Engineer: The target is a DoxX family membrane protein from Actinomycetes. Its site is a largely nonpolar stretch of helices and loops with a few charged residues.

Target sequence: MIHPVKAAARLMLGSLFVMGGLNQLKDQTYTGGLLDEARQRYGLPEVAAPADLVRLNGAAMLTCGASLALGIAPRTSALALAALLQPTNVVGHAFWSMDDPRKAFVERNHFMSNVAISGGLLAVAAD

Starting minibinder: PPPRELFKSPDDLPRAIAAIFPLILKIDRRLDRDGFGGDPEQGRQDLKRDLIEAAAVINPDFGADIARLLA

Modelled complex:
């Protein structure tokens, strides 16, 4: 049975990740820098160049976001997007590591928005 | 050794998509079969294998790196 409200939710969620994926494929400089800082902070090995990891993440977000929007494997696409969003959120919105209280406040809001988006993705996956 | 370069040519993006989309479909088929209640160790080994195979589609040496990382 097609549920127009559920289809709208998939389109709204999917479009965010299509746009985010395309942005990461166009420009890796900012996100690649954040990724390398996080890698060093947590002592993780460098398995590929940071820019290439950003490109790979962008390709994954684009693919899974489009798949979710189109209703192709929506549960798995939503789970994959939720999984991709967690390191993106930690790398990009690490408000706990910021010295400027105003920047930390803004990034906490972005972080919590991504938590809410994750909730929407998980609701799709659980459906 | 220097980090592996994964994206050197215009063809590398279609190759990444060609690795990712079948991976999603394969995982989805497995989820349809087993739900969330399957054997956790078998699920882990299946996912490990799937990720290594997808990485190897992008670059065979990257597949080997991921296999080593997940060992």
């Amino acid at each position: 049975m097609i549920h127009p409200v559920k289809a709208a939710a998939r389109l709204m969620l999917g479009s965010l990740f299509v746009m985010g994926g395309l942005n990461q494929l166009k420009d890796q400089t900012y996100t690649g820098g954040l990724l390398d800082e996080a890698r060093q902070r947590y002592g993780l090995p460098e398995v590929a160049a940071p820019a290439d990891l950003v490109r790979l993440n962008g390709a994954a977000m684009l693919t899974c976001g489009a798949s979710l929007a189109l209703g192709i494997a929506p549960r798995t696409s939503a789970l994959a997007l939720a999984a991709l969003l967690q390191p993106t959120n930690v790398v990009g919105h690490a408000f706990w590591s910021m010295d400027d209280p105003r920047k930390a406040f803004v990034e906490r809001n972005h972080f919590m928005s991504n938590v809410a988006i994750s909730g929407g993705l998980l609701a799709v996956a659980a459906d | 050794p220097p980090p592996r370069e994964l994206f050197k040519s215009p063809d590398d993006l279609p190759r990444a998509i060609a690795a990712i989309f079948p991976l999603i479909l394969k995982i989805d088929r497995r989820l349809d079969r087993d739900g969330f209640g399957g054997d956790p160790e078998q699920g882990r080994q299946d996912l490990k294998r799937d990720l290594i195979e997808a990485a190897a589609v992008i670059n065979p040496d990257f597949g080997a790196d991921i296999a080593r990382l997940l060992a």

Analyst: The structures here are modeled, so every effect on binding is a prediction rather than a measurement.

Engineer: Each step builds on the running best. Is V57A likely to strengthen binding?

Analyst: No, it is predicted to be about neutral. Neither valine nor alanine at this spot in the binder's second helix keeps contact with the target. The starting design remains the running best.

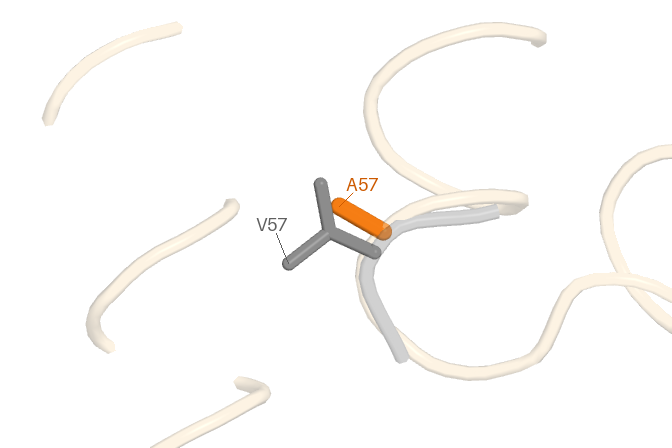
V57A, with no target residue near enough to draw; close-ups show old side chains gray, new ones orange and target residues blue. Only one of the repeated predictions is pictured each time, with dashes for its possible hydrogen bonds; the text follows the consensus of the predictions, so the two can differ.

Engineer: Should I expect I24S with D32W to boost binding?

Analyst: No, expect a decline. Binder Ile24 rests against target Cys64 and Thr76, whereas serine only grazes Thr76. Binder Trp32 trades a salt bridge with target Arg75 for packing against Arg75 and Leu79 and a hydrogen bond to Thr76. Binder Phe36 also loses Leu79. The losses seem to outweigh the gains, and both edits are dropped.

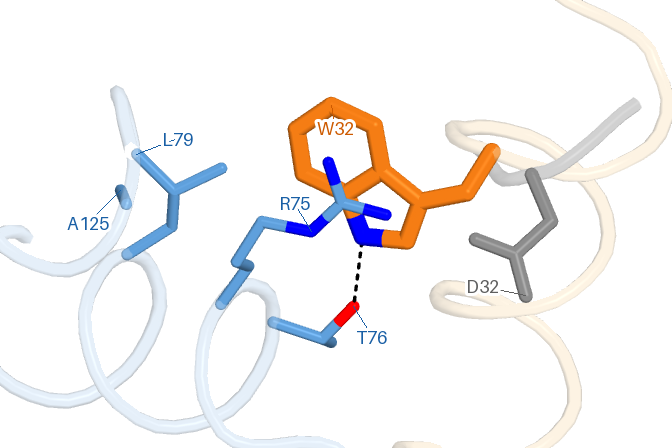
D32W beside target Arg75, Thr76, Leu79 and Ala125.

Engineer: Would the variant with P3H and D28L bind less well than the running best?

Analyst: Yes, far less well in the prediction, and it cannot be placed reliably. Binder Pro3 normally lies against target Glu46, Ala48 and Ala49, while binder Asp28 pairs with target Arg75 and hydrogen-bonds to Thr76. Leucine can make neither polar interaction, though either edit could be responsible.

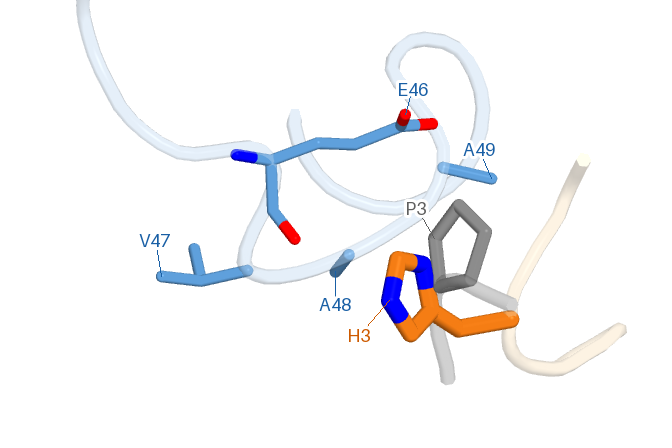
P3H beside target Glu46, Val47, Ala48 and Ala49.

Engineer: Are E5R and F21M likely to strengthen binding?

Analyst: Yes, a gain is predicted, and both enter the running best. Binder Glu5 only brushes the like-charged target Asp52. Arginine forms a salt bridge with it, despite sitting near target Arg55. In the binder's first helix, Met21 keeps phenylalanine's contact with target Thr63 but loses Ile72. The charge pairing is a plausible cause, but the edits come together.

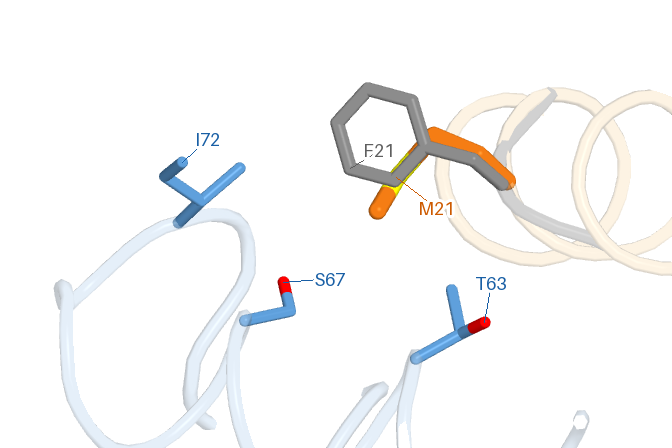
F21M beside target Thr63, Ser67 and Ile72.

Engineer: Should I expect a boost from I20F?

Analyst: No, expect weaker binding. Binder Ile20 sits against target Ala59, Ala60 and Thr63. Phenylalanine keeps these and adds Leu56, so the contacts alone don't explain the decline. The ring may fit this helical surface less comfortably, and isoleucine stays.

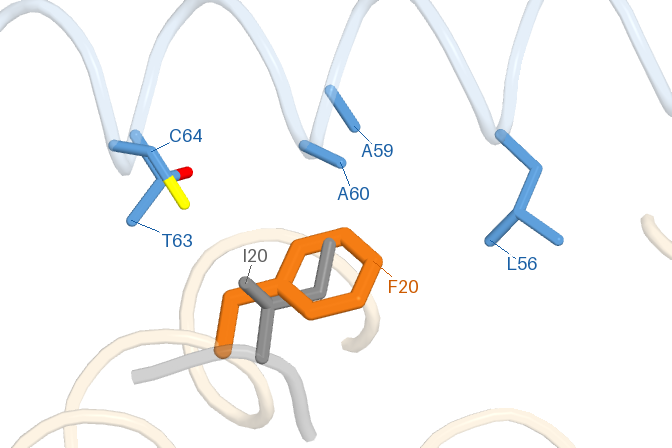
I20F among target Leu56, Ala59, Ala60, Thr63 and Cys64.

Engineer: Would a variant carrying R4F and I24F bind less well?

Analyst: Yes, it is predicted to be far worse, with no dependable placement. Binder Arg4 hydrogen-bonds backbone to backbone with target Ala49, which phenylalanine could in principle also do. A ring replacing binder Ile24 might crowd target Cys64 and Thr76, but its effect is not isolated.

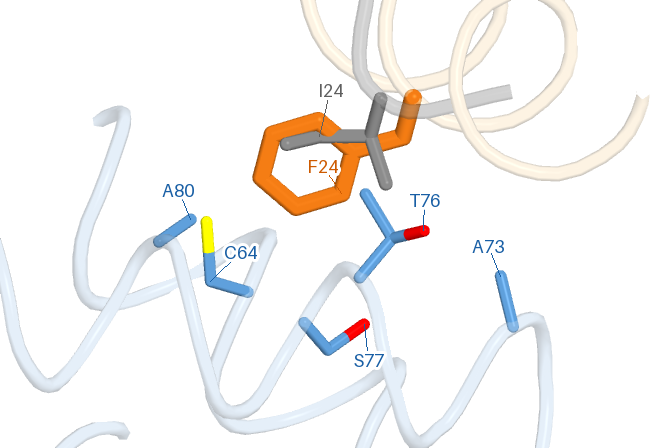
I24F among target Cys64, Ala73, Thr76, Ser77 and Ala80.

Engineer: Is R5N likely to strengthen binding?

Analyst: No, it is predicted to weaken it. The short, neutral asparagine loses the salt bridge to target Asp52 and only skims that residue and Ala49. This single edit supports the idea that the charge and reach of binder Arg5 matter.

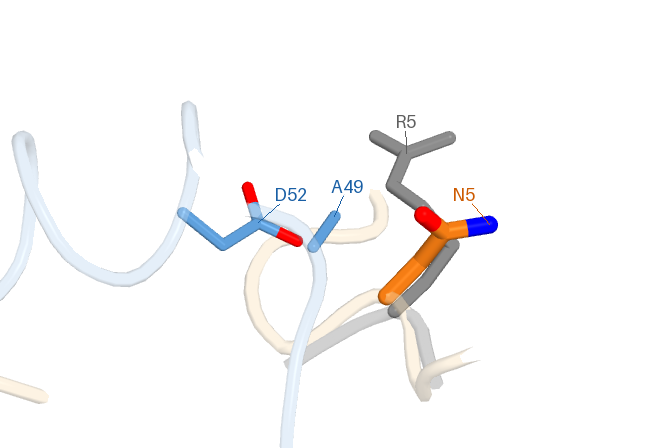
R5N beside target Ala49 and Asp52.

Engineer: Should I expect R4N with A16T to boost binding?

Analyst: No, expect a decline. Binder Asn4 loses the backbone hydrogen bond to target Ala49, leaving faint contact there and at Ala48. Binder Thr16, like alanine, hardly reaches target Leu56 and Ala59. Binder Met21 gains target Ser67, but a looser binder loop may cost more than that adds.

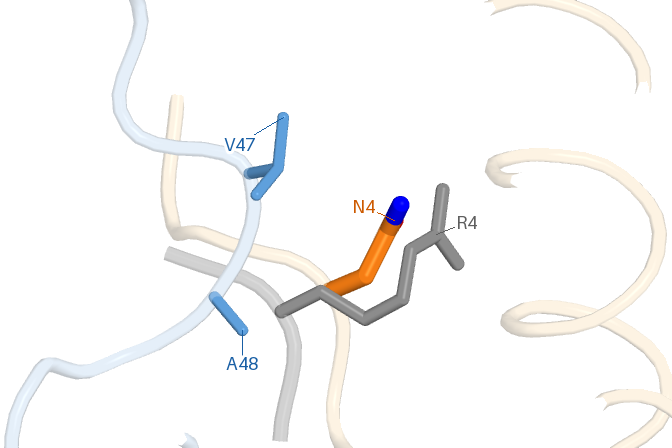
R4N beside target Val47 and Ala48.

Engineer: Would the R4Y variant bind less well than the running best?

Analyst: No, it is predicted to bind better and becomes the running best. Binder Tyr4 hydrogen-bonds to the backbone of target Val47, replacing the bond to Ala49. Meanwhile binder Pro3 loses target Ala49, and binder Asp28 loses its salt bridge with target Arg75. Tyrosine may seat the loop well enough to offset both losses.

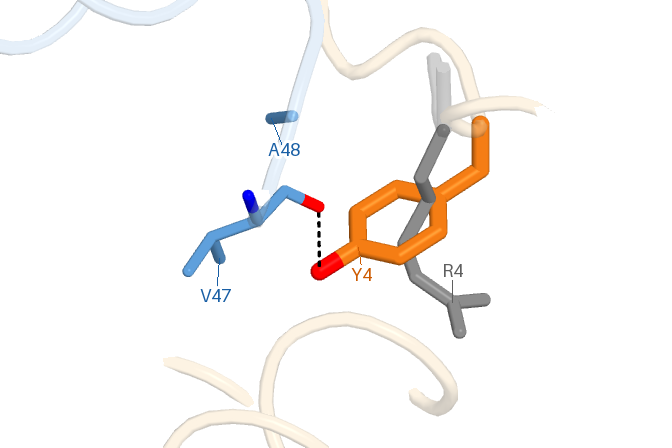
R4Y beside target Val47 and Ala48.

Engineer: Are F7Y and D28N likely to strengthen binding?

Analyst: No, a large loss is predicted, and the binding position becomes uncertain. Binder Phe7 lies against target Asp52, Arg55 and Leu56, where an added hydroxyl may not fit. Binder Asp28 contacts target Ala73 and hydrogen-bonds to Thr76, and asparagine removes its charge. Either small change could be costly.

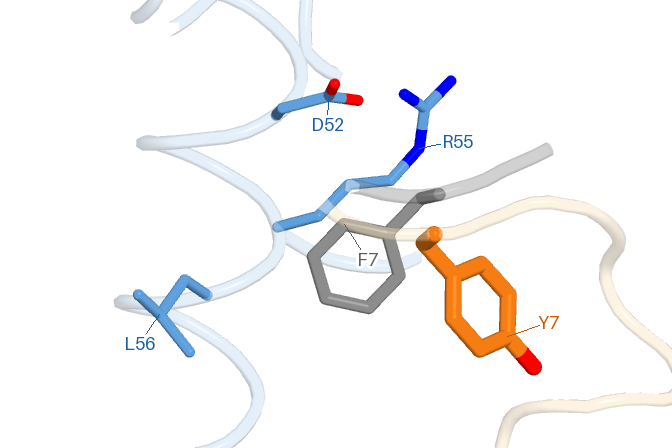
F7Y laid onto the earlier design's pose, with target Asp52, Arg55 and Leu56.

Engineer: Should I expect a boost from D11E with G43A?

Analyst: Yes, a boost is predicted, and both join the running best. Neither position holds contact with the target before or after, though binder Tyr4 and Phe62 each gain packing against target Ala48. Glutamate and alanine favor helices more than aspartate and glycine do, so the benefit may come from steadier binder helices.

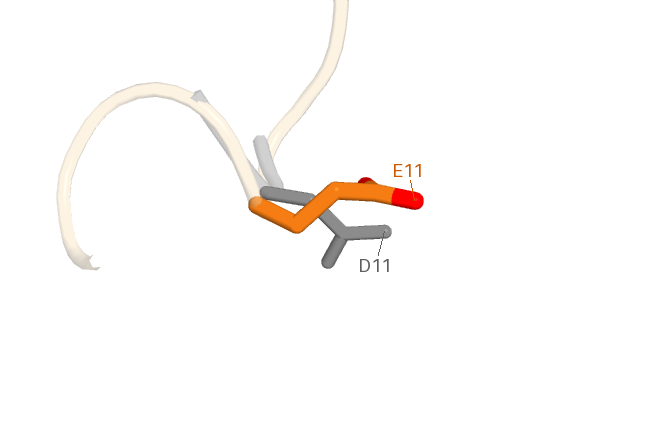
D11E, with no target residue near enough to draw.

Engineer: Would the variant with R5W and I17L bind less well?

Analyst: Yes, much less well by prediction, with no trustworthy bound arrangement. Binder Arg5 lies along target Ala49 and Asp52, and tryptophan cannot reproduce its salt bridge to the latter. Binder Ile17 only grazes target Thr63, making R5W the likelier cause, though I17L may contribute.

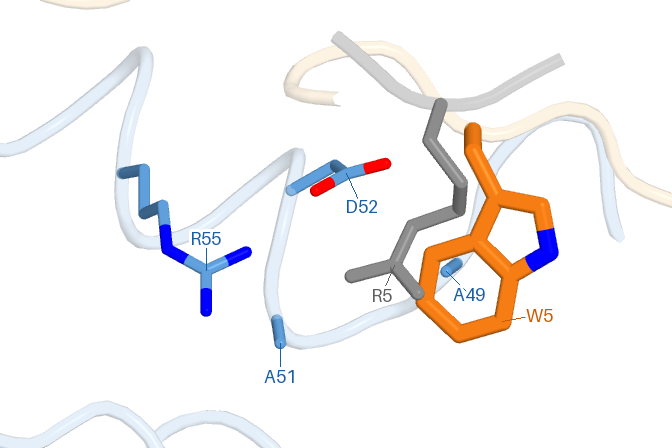
R5W beside target Ala49, Ala51, Asp52 and Arg55.

Engineer: Are P2R and R5M likely to strengthen binding?

Analyst: No, they are predicted to weaken it greatly, leaving the placement unresolved. Binder Pro2 rests on target Glu46, Val47 and Ala48, a fit that flexible arginine may disturb. Methionine, for its part, is long but lacks the charge to pair with target Asp52.

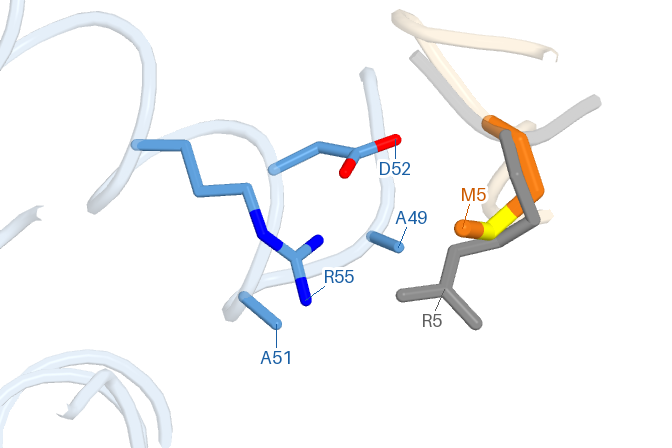
R5M beside target Ala49, Ala51, Asp52 and Arg55.

Engineer: Should I expect D28M with L31M to boost binding?

Analyst: No, expect a steep decline, with no reliable model of the complex. Methionine is a poor substitute for binder Asp28 in hydrogen-bonding to target Thr76, and replacing binder Leu31 may upset packing against target Arg75. Each Asp28 replacement so far fares badly, but always alongside another edit.

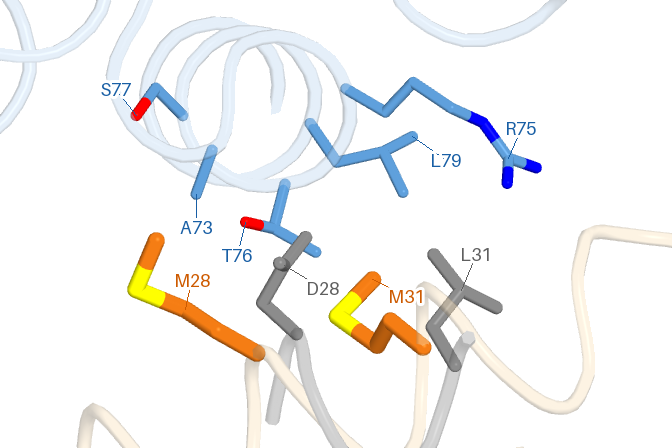
D28M and L31M beside target Ala73, Arg75, Thr76, Ser77 and Leu79.

Engineer: Would a variant with P1H and L31G bind less well than the running best?

Analyst: Yes, its computed binding is far weaker. Binder His1, like proline, just brushes target Glu46. Binder Gly31 gives up most of leucine's contact with target Arg75 and may loosen its own helix. Binder Pro2 also loses its target loop contacts, although binder Pro3 gains target Glu46 and binder Tyr4 gains a backbone hydrogen bond to target Ala49.

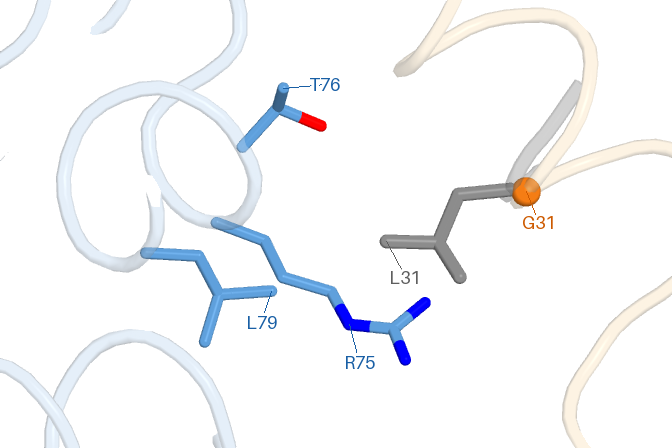
L31G beside target Arg75, Thr76 and Leu79.

Engineer: Are L13E and F62V likely to strengthen binding?

Analyst: No, a large drop is predicted. Binder Glu13 keeps contact with target Leu25 and adds a salt bridge to Arg55. But shrinking binder Phe62 to valine removes its packing against target Val47, Ala48 and Leu56, and binder Pro2 loses its contacts too. The new charge pair apparently cannot make up for the lost packing.

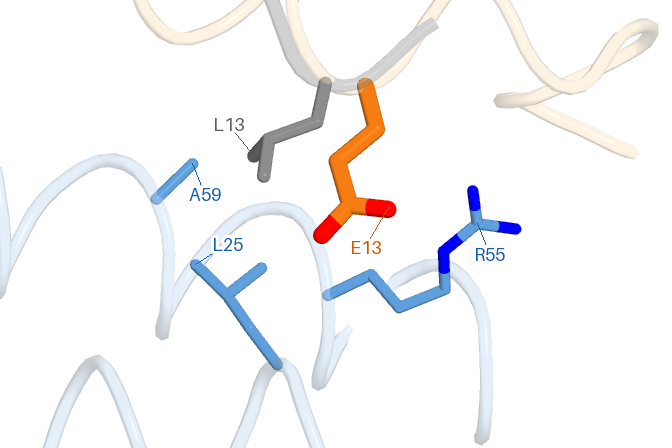
L13E beside target Leu25, Arg55 and Ala59.

Engineer: Should I expect a boost from Y4L with L31V?

Analyst: No, expect a sharp decline. Binder Leu4 makes a backbone hydrogen bond to target Val47 but lacks tyrosine's packing against Ala48. Binder Val31 loses target Arg75, perhaps because it is shorter than leucine, and binder Pro2 again comes off the target loop. Neither edit is kept.

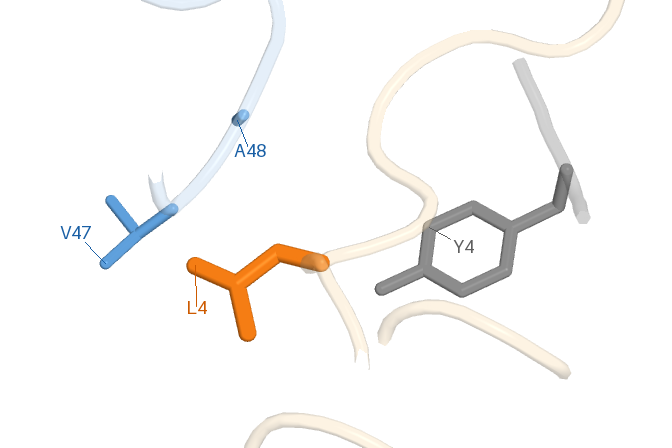
Y4L, with the old binder laid onto the new pose, beside target Val47 and Ala48.

Engineer: Which design is best overall?

Analyst: The one carrying R4Y, E5R, D11E, F21M and G43A. It is predicted to bind far better than the start, with a confidently modeled interface.

Final sequence: PPPYRLFKSPEDLPRAIAAIMPLILKIDRRLDRDGFGGDPEQARQDLKRDLIEAAAVINPDFGADIARLLA

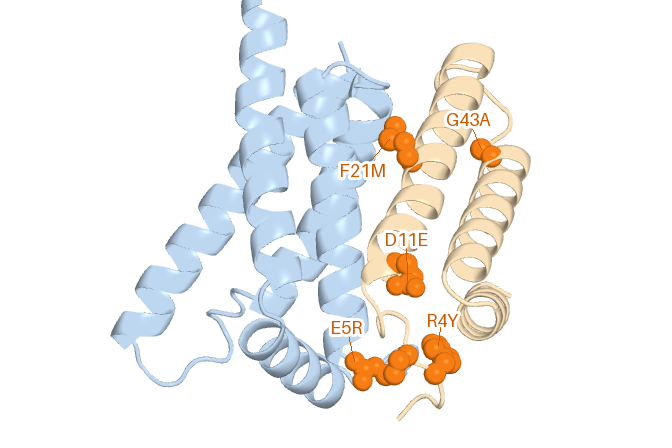
The final complex, with the target pale blue, the binder pale orange and side chains that differ from the start as orange spheres.

Engineer: What does this target want from a binder?

Analyst: In the binder's opening loop, the predictions favor Tyr4 against target Val47 and Ala48, and a long, positive Arg5 opposite target Asp52. Binder Pro2, Phe7 and Phe62 supply the surrounding nonpolar packing.

Along the binder's first helix, they favor aliphatic side chains: Ile20 over target Ala59, Ala60 and Thr63, binder Ile24 against target Cys64 and Thr76, and binder Leu31 along target Arg75. The binder's acidic Asp28 and Asp32 provide polar links to target Thr76 and Arg75, respectively. Helix-friendly residues away from the interface may also help.

The predictions disfavor phenylalanine at binder position 20 and giving up Arg5. Replacing binder Ile24 or Asp28, or shrinking Leu31 or Phe62, also looks worth avoiding, though that evidence comes only from paired edits.